Target, a bacterial gluconate 2-dehydrogenase subunit 3 family protein: MQRVFCAVVTTVVPEAAQLDAAGWTDLERIVERALADRPTSLRRGLKLFLRLIDLIAVARYARRFSALDAARRARLLAYIERAPLLLMRRGLWGLRTLAFMGYYGRPTAAREIGYRADPRGWDVRR

Starting design, a 66-residue minibinder: SEELKREFEEVLREFREALRKKRAGEASPEELEYLVRLYKKVMAIARKLPDQVLDQFFGFGPSHHQ

Co-folded model of the target and the binder:
Amino acid sequence: MQRVFCAVVTTVVPEAAQLDAAGWTDLERIVERALADRPTSLRRGLKLFLRLIDLIAVARYARRFSALDAARRARLLAYIERAPLLLMRRGLWGLRTLAFMGYYGRPTAAREIGYRADPRGWDVRR
Amino acid sequence: SEELKREFEEVLREFREALRKKRAGEASPEELEYLVRLYKKVMAIARKLPDQVLDQFFGFGPSHHQ
Repeated sequence: MQRVFCAVVTTVVPEAAQLDAAGWTDLERIVERALADRPTSLRRGLKLFLRLIDLIAVARYARRFSALDAARRARLLAYIERAPLLLMRRGLWGLRTLAFMGYYGRPTAAREIGYRADPRGWDVRR
Repeated sequence: SEELKREFEEVLREFREALRKKRAGEASPEELEYLVRLYKKVMAIARKLPDQVLDQFFGFGPSHHQ
């Protein structure tokens, strides 16, 4: 998962800005596990949607999405949320959901909440 | 689908407020238990939402049968 995805996660879940490299690795692992049982086309579609976000950022601001400040990132995602194209709104909603699950699915986040998850994470079975 | 999205947003709002209270040291023991229940509910809904939305958006082409 690329710089654009990390920037989207941080826009949707501002707390993610405080993650270190290990925290991002855990988040990415959780997102990948959530996608593991899905068709490969889903991963391609997510990558394509992230590239579309970058294209919009370049078109509107002459900069990649990850190079935008927080206010411009939020405005761009809000623009997509209000877009007349249903598929763009659905893509953004799916991306938001993955961001929440990746961040709050981490063992560290679960422990802060007070939830006793499996040592390998809340979404892992023994 | 739209109802599940609205339910998720409502539960998430309650979750964020409960977490704010915990972080501020203002949560009672009962409110801490409620935070855990909200967390479980948020995560359960979040696992379902990507399936419904992503199938319609990212997988919609291959699943059309007559």

The binder lays two helices against a mostly helical site. Its first helix meets target Trp93, Phe100, Tyr104 and Ile113. Its second runs from target Tyr115 and Trp122, past Thr97 and Met101, to a nonpolar patch around Leu42 and Leu87. Charged target residues, including Glu15, Arg38, Arg90 and Glu112, border this surface.

All structures and outcomes come from comparing computational predictions, and none is measured. Each variant is judged against the reference, meaning the best design up to that point.

## Variant 1: Arg47Lys

Binder Arg47, in the second helix, rests against target Trp122. Replacing it with lysine leaves predicted binding essentially unchanged, so the starting design remains the reference. Lysine keeps the Trp122 contact, probably because it offers a similar long, positively charged side chain. The salt bridge from binder Arg16 to target Glu15 disappears without evident cost.

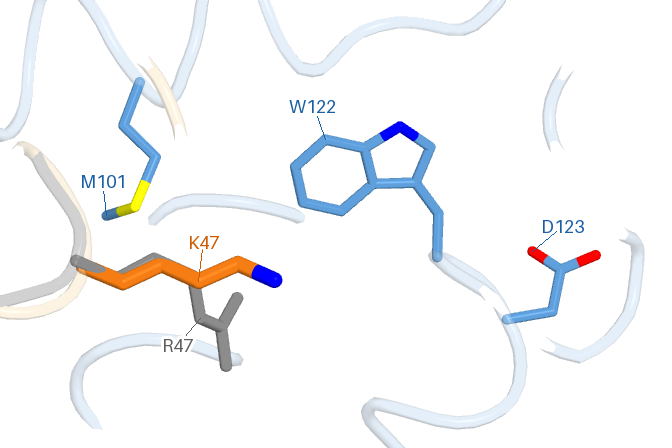
Arg47Lys beside target Met101, Trp122 and Asp123, with the old side chain gray, the new one orange and target residues blue. In every panel, a dashed line is a polar contact in that particular model; a bond that most other predictions lack is treated as absent in the text.

## Variant 2: Ala46Thr + Phe60Arg

Binder Ala46 only grazes target Thr97 and Met101, while binder Phe60, in a loop, has no stable partner. The pair is predicted to have little effect on binding and is not kept. Thr46 reaches those residues and target Phe100 only lightly, and Arg60 just brushes target Pro39, so neither appears to add useful packing.

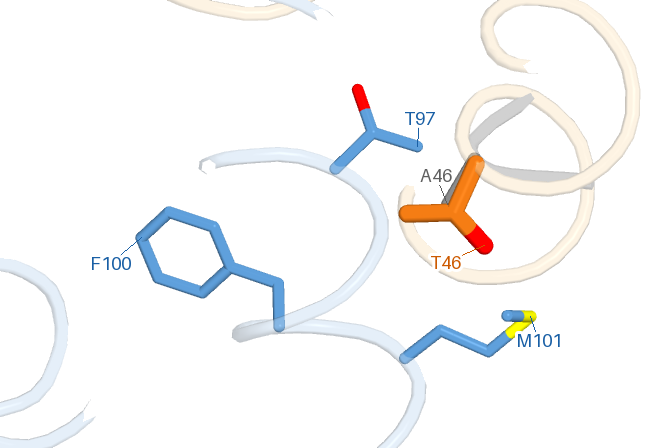
Ala46Thr with target Thr97, Phe100 and Met101.

## Variant 3: Arg16Met + Met43Ser + Phe57Asp

In the reference, Arg16 pairs with target Glu15, Met43 lies against target Met101, Tyr104 and Trp122, and Phe57 sits among target Phe49, Leu87, Arg90 and Gly91. Together the edits are predicted to weaken binding greatly. No reliable bound arrangement emerges. Removing two hydrophobic side chains and placing a charge in a largely nonpolar pocket are plausible causes, but their effects cannot be separated.

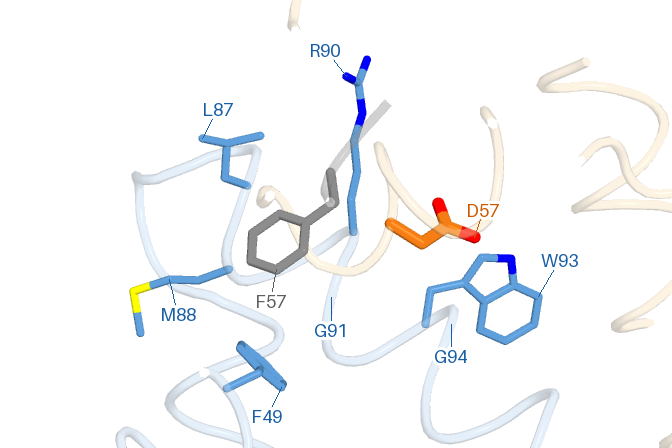
Phe57Asp, overlaid on the reference pose, with target Phe49, Leu87, Arg90 and Gly91.

## Variant 4: Arg16Lys + Arg47Asp

These edits replace the binder arginines that meet target Glu15 and Trp122, respectively. Much weaker binding is predicted, and the binder's placement becomes uncertain. The charge reversal at position 47 is the more drastic change: aspartate is short, forms helices poorly and could repel nearby target Asp123. A contribution from Lys16 cannot be excluded.

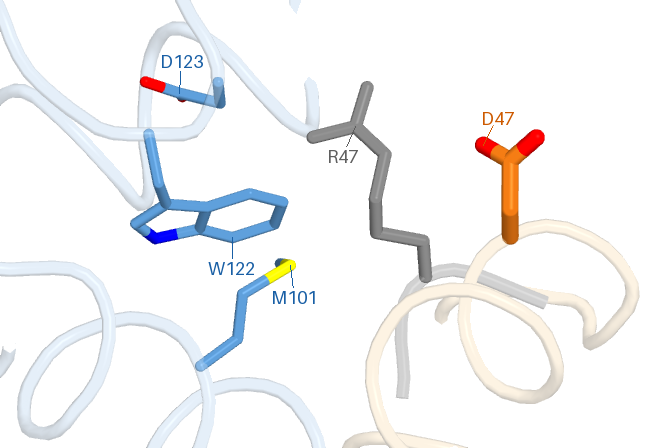
Arg47Asp, overlaid on the reference pose, with target Met101, Trp122 and Asp123.

## Variant 5: Gln56Glu

Binder Gln56 leans on target Arg90 and forms a hydrogen bond with it. Glutamate is predicted to neither strengthen nor weaken binding appreciably, and is not adopted. A salt bridge replaces the hydrogen bond, while binder Phe58 loses touch with target Leu46. Exchanging one polar interaction for another may bring little net benefit.

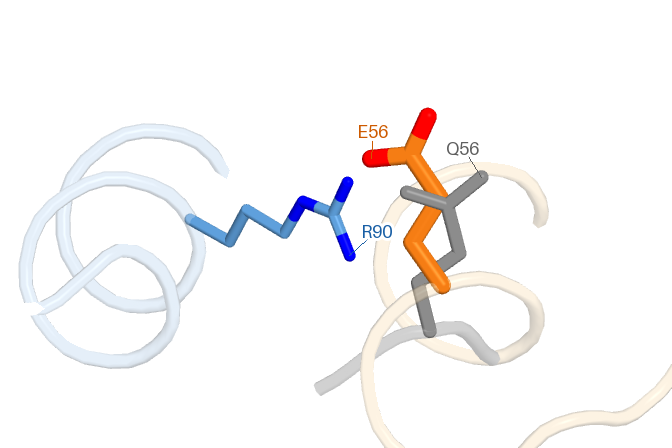
Gln56Glu with target Arg90.

## Variant 6: Tyr39Gln

Binder Tyr39 nestles among target Tyr104, Ala110, Ile113 and Tyr115 and hydrogen-bonds to the Tyr104 backbone. This single edit is predicted to weaken binding sharply. The resulting complex is too uncertain to assign contacts. Glutamine can form hydrogen bonds but lacks a broad ring, which suggests that tyrosine's packing anchors this end of the interface.

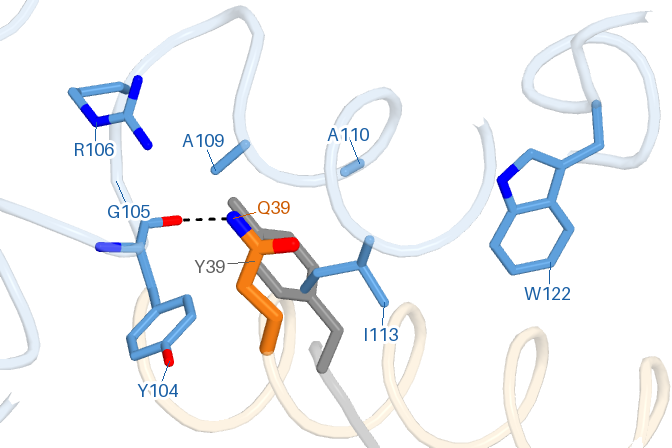
Tyr39Gln with target Tyr104, Gly105, Ala110 and Ile113.

## Variant 7: Arg47Thr

Binder Arg47, which lies on target Trp122, now becomes a small, neutral threonine. Predicted binding stays about level, and the reference stands. Thr47 gives up Trp122 and scarcely reaches target Met101. Neither the arginine's charge nor its packing therefore seems essential in this design.

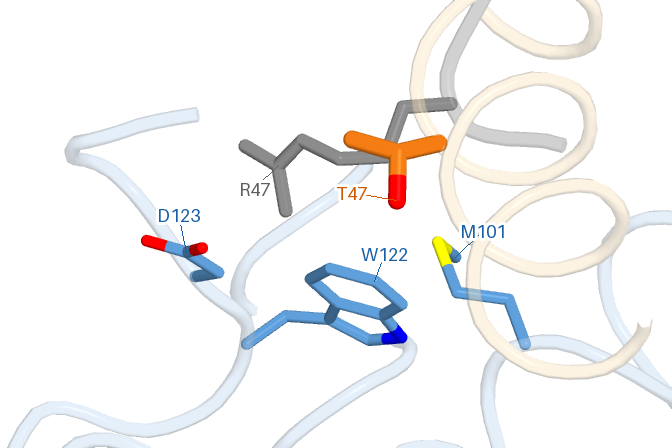
Arg47Thr with target Met101, Trp122 and Asp123.

## Variant 8: Lys5Arg

Near the start of the first helix, binder Lys5 touches target Trp93. Arginine makes no appreciable difference to predicted binding and is not retained. It keeps that contact, as might be expected of a conservative exchange. Binder Phe15 and Val42 also come against target Phe100, but these additions bring no evident gain.

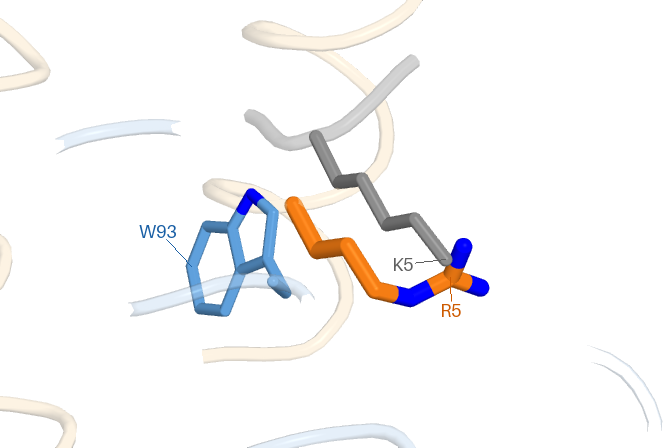
Lys5Arg with target Trp93.

## Variant 9: Lys40Glu + Ala46Leu + Phe58Met

Binder Lys40 contacts target Tyr115, Ala46 hardly reaches target Thr97 and Met101, and Phe58 covers target Leu42, Gly45 and Leu46. The combination is predicted to strengthen binding, and all three edits enter the reference.

Glu40 still contacts Tyr115. The binder's new Leu46 fits against target Thr97, Phe100 and Met101. Met58 lies along target Pro39, Ser41 and Leu42, while binder Phe57 takes over target Gly45 and Leu46. Filling the space left by alanine is an attractive explanation, although no edit is isolated here.

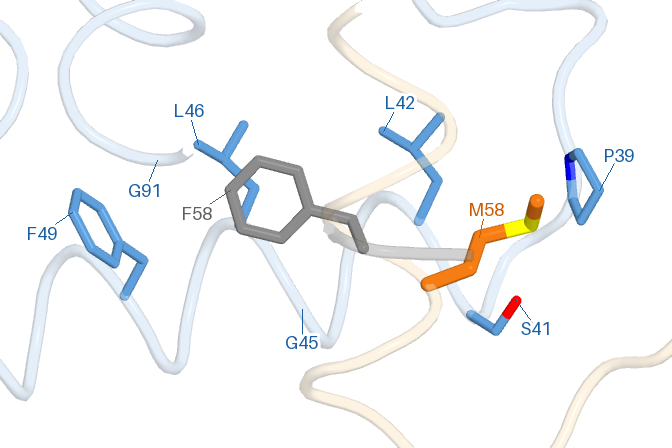
Phe58Met with target Pro39, Ser41, Leu42, Gly45 and Leu46.

## Variant 10: Glu9Val + Leu12Val + Leu19Pro

In the new reference's first helix, Glu9 forms a salt bridge with target Arg96, Leu12 meets target Phe100, and Leu19 skims target Tyr104, Glu112 and Ile113. A large weakening of binding is predicted, with no dependable pose. Proline may disrupt the helix, while the valines remove a charge and shorten a hydrophobic side chain. Any of these could contribute.

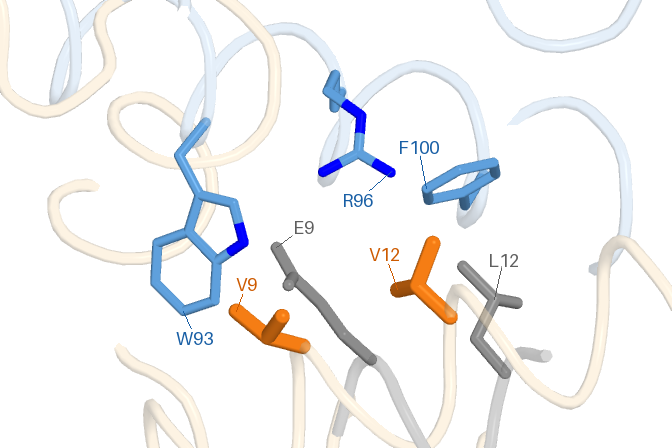
Glu9Val + Leu12Val, overlaid on the reference pose, with target Trp93, Arg96 and Phe100.

## Variant 11: Leu46Glu

Binder Leu46 occupies the patch formed by target Thr97, Phe100 and Met101. Glutamate here is predicted to weaken binding severely. It retains only Met101, and binder Met43 parts from target Trp122. Because alanine and threonine were tolerated earlier, the likely problem is a charge in nonpolar surroundings, in addition to the lost packing.

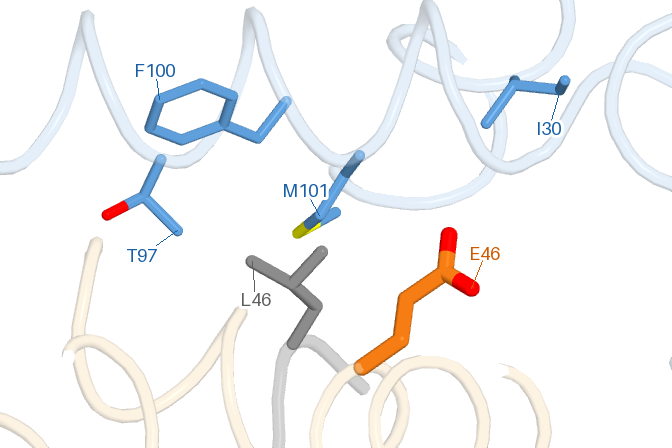
Leu46Glu with target Ile30, Thr97, Phe100 and Met101.

## Variant 12: Phe8Trp + Phe15Tyr + Asp51Asn

Binder Phe8 sits against target Trp93 and Phe100, Phe15 meets target Tyr104 and Ile113, and Asp51 pairs with target Arg38. Although each exchange is chemically modest, predicted binding is far weaker. The binder can no longer be placed reliably. The enlarged aromatics may fit poorly, or neutralizing Asp51 may remove a useful salt bridge; this variant does not distinguish the two.

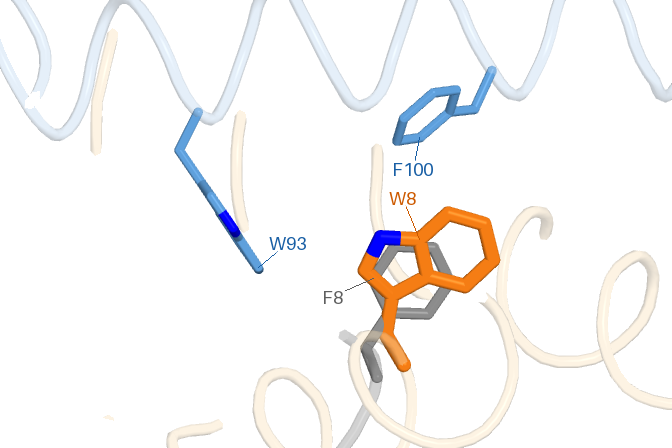
Phe8Trp with target Trp93 and Phe100.

## Variant 13: Tyr39Ile + Met43Thr + Leu54Gln

Along the binder's second helix, Tyr39 fills its niche by target Tyr104 and Ile113, Met43 touches target Tyr104 and Trp122, and Leu54 contacts target Arg38, Leu42 and Leu98. These edits are predicted to weaken binding substantially, leaving no trustworthy picture of the contacts. Loss of the tyrosine may be enough, given variant 6, but the more polar residues at 43 and 54 could add to the damage.

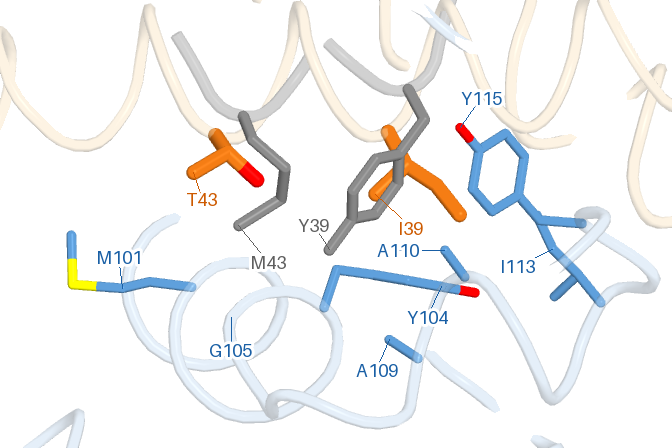
Tyr39Ile + Met43Thr with target Met101, Tyr104, Ala110, Ile113 and Tyr115.

## Variant 14: Pro50Asn

Binder Pro50 lies within the second helix, against target Thr97 and Met101. Asparagine is predicted to strengthen binding greatly and is carried forward.

Asn50 contacts target Met101 and Val124 and makes a backbone hydrogen bond to target Arg38. Nearby, binder Asp55 gains a salt bridge with Arg38, and binder Arg47 gains a hydrogen bond to the backbone of target Asp123. Proline restricts the backbone and lacks an amide hydrogen, so its removal may let this whole stretch settle more favorably.

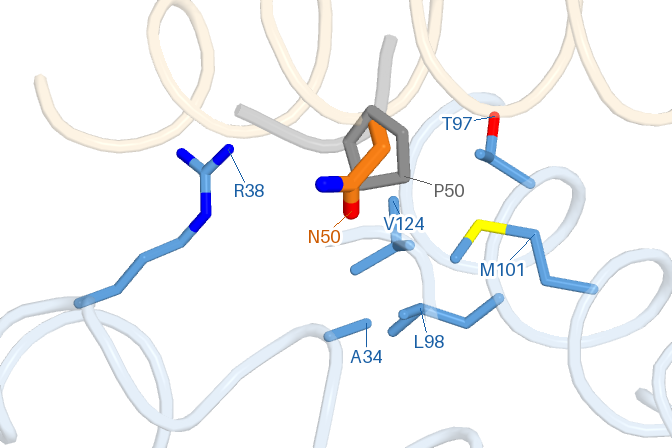
Pro50Asn with target Arg38, Thr97, Met101 and Val124.

## Variant 15: Tyr39Gln

The edit from variant 6 recurs in the updated reference, where Tyr39 still contacts target Tyr104, Ala110, Ile113 and Tyr115. Binding is again predicted to weaken, though less steeply, and tyrosine stays. Gln39 preserves the hydrogen bond to the Tyr104 backbone but loses the ring's packing, and binder Val36, Glu40 and Met43 also shed contacts. The hydrogen bond alone thus seems insufficient, while the edits adopted since variant 6 may cushion the loss.

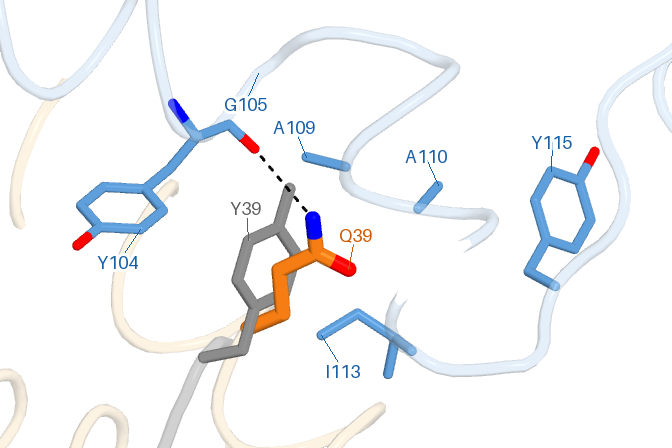
Tyr39Gln with target Tyr104, Ala110, Ile113 and Tyr115.

## Variant 16: Arg16Tyr + Arg47Trp

At this stage, binder Arg16 touches target Phe100 and hydrogen-bonds to the backbone of target Val12. Binder Arg47 rests on target Trp122 and Val124 and bonds to the target backbone at Asp123, Val124 and Arg126. Stronger binding is predicted for the pair, which joins the reference.

Tyr16 lies against target Phe100 and Tyr104, hydrogen-bonding to the latter, and Trp47 spans target Ala34, Met101 and Trp122. Binder Leu19 and Leu49 gain packing, although Asn50 loses its bond to target Arg38. Broad rings may suit these largely nonpolar surfaces better than arginine does, but the credit cannot be divided between the edits.

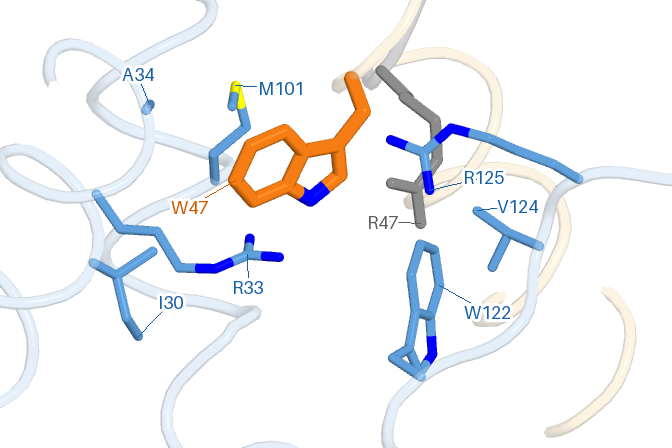
Arg47Trp with target Ala34, Met101, Trp122 and Val124.

## Final design and target preferences

The best design is variant 16, which carries Arg16Tyr + Lys40Glu + Ala46Leu + Arg47Trp + Pro50Asn + Phe58Met. Its interface is modelled with confidence, and it is predicted to bind far more strongly than the starting design.

Final sequence: SEELKREFEEVLREFYEALRKKRAGEASPEELEYLVRLYEKVMAILWKLNDQVLDQFMGFGPSHHQ

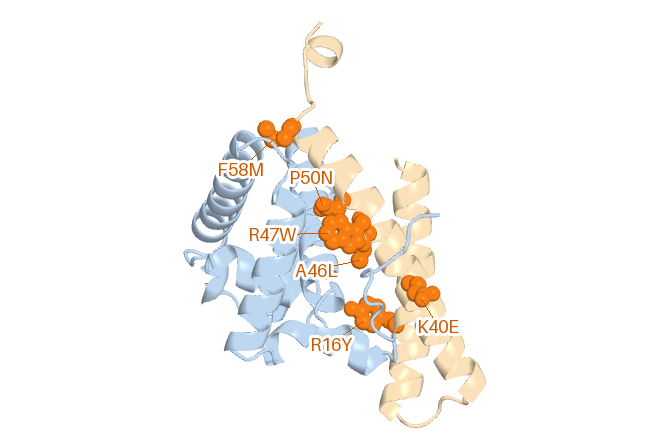
The final complex, with the target pale blue, the binder pale orange and side chains that differ from the start as orange spheres.

The predictions favor a binder that covers the target's nonpolar surface around Phe100, Met101, Tyr104 and Trp122. Single edits give the clearest guidance at three binder positions: tyrosine over glutamine at 39, apparently for its ring; leucine over a charged glutamate at 46; and asparagine over proline at 50. Aromatics at 16 and 47 are favored as a pair, while Glu40 and Met58 are supported only alongside Leu46.

Binder Phe8, Leu12, Phe15, Met43, Leu54 and Phe57 supply much of the remaining packing and seem worth keeping, though each was changed only in combination. Around them, binder Glu9 pairs with target Arg96, Arg23 with target Glu15 and Glu112, and Asp51 and Asp55 with target Arg38. Conservative exchanges at binder positions 5 and 56 make little difference.

The predictions disfavor losing the ring at 39 or placing an acid at 46. Less directly, they argue against aspartate at 47 or 57, proline within the first helix, and smaller or more polar replacements for the hydrophobic residues facing the target.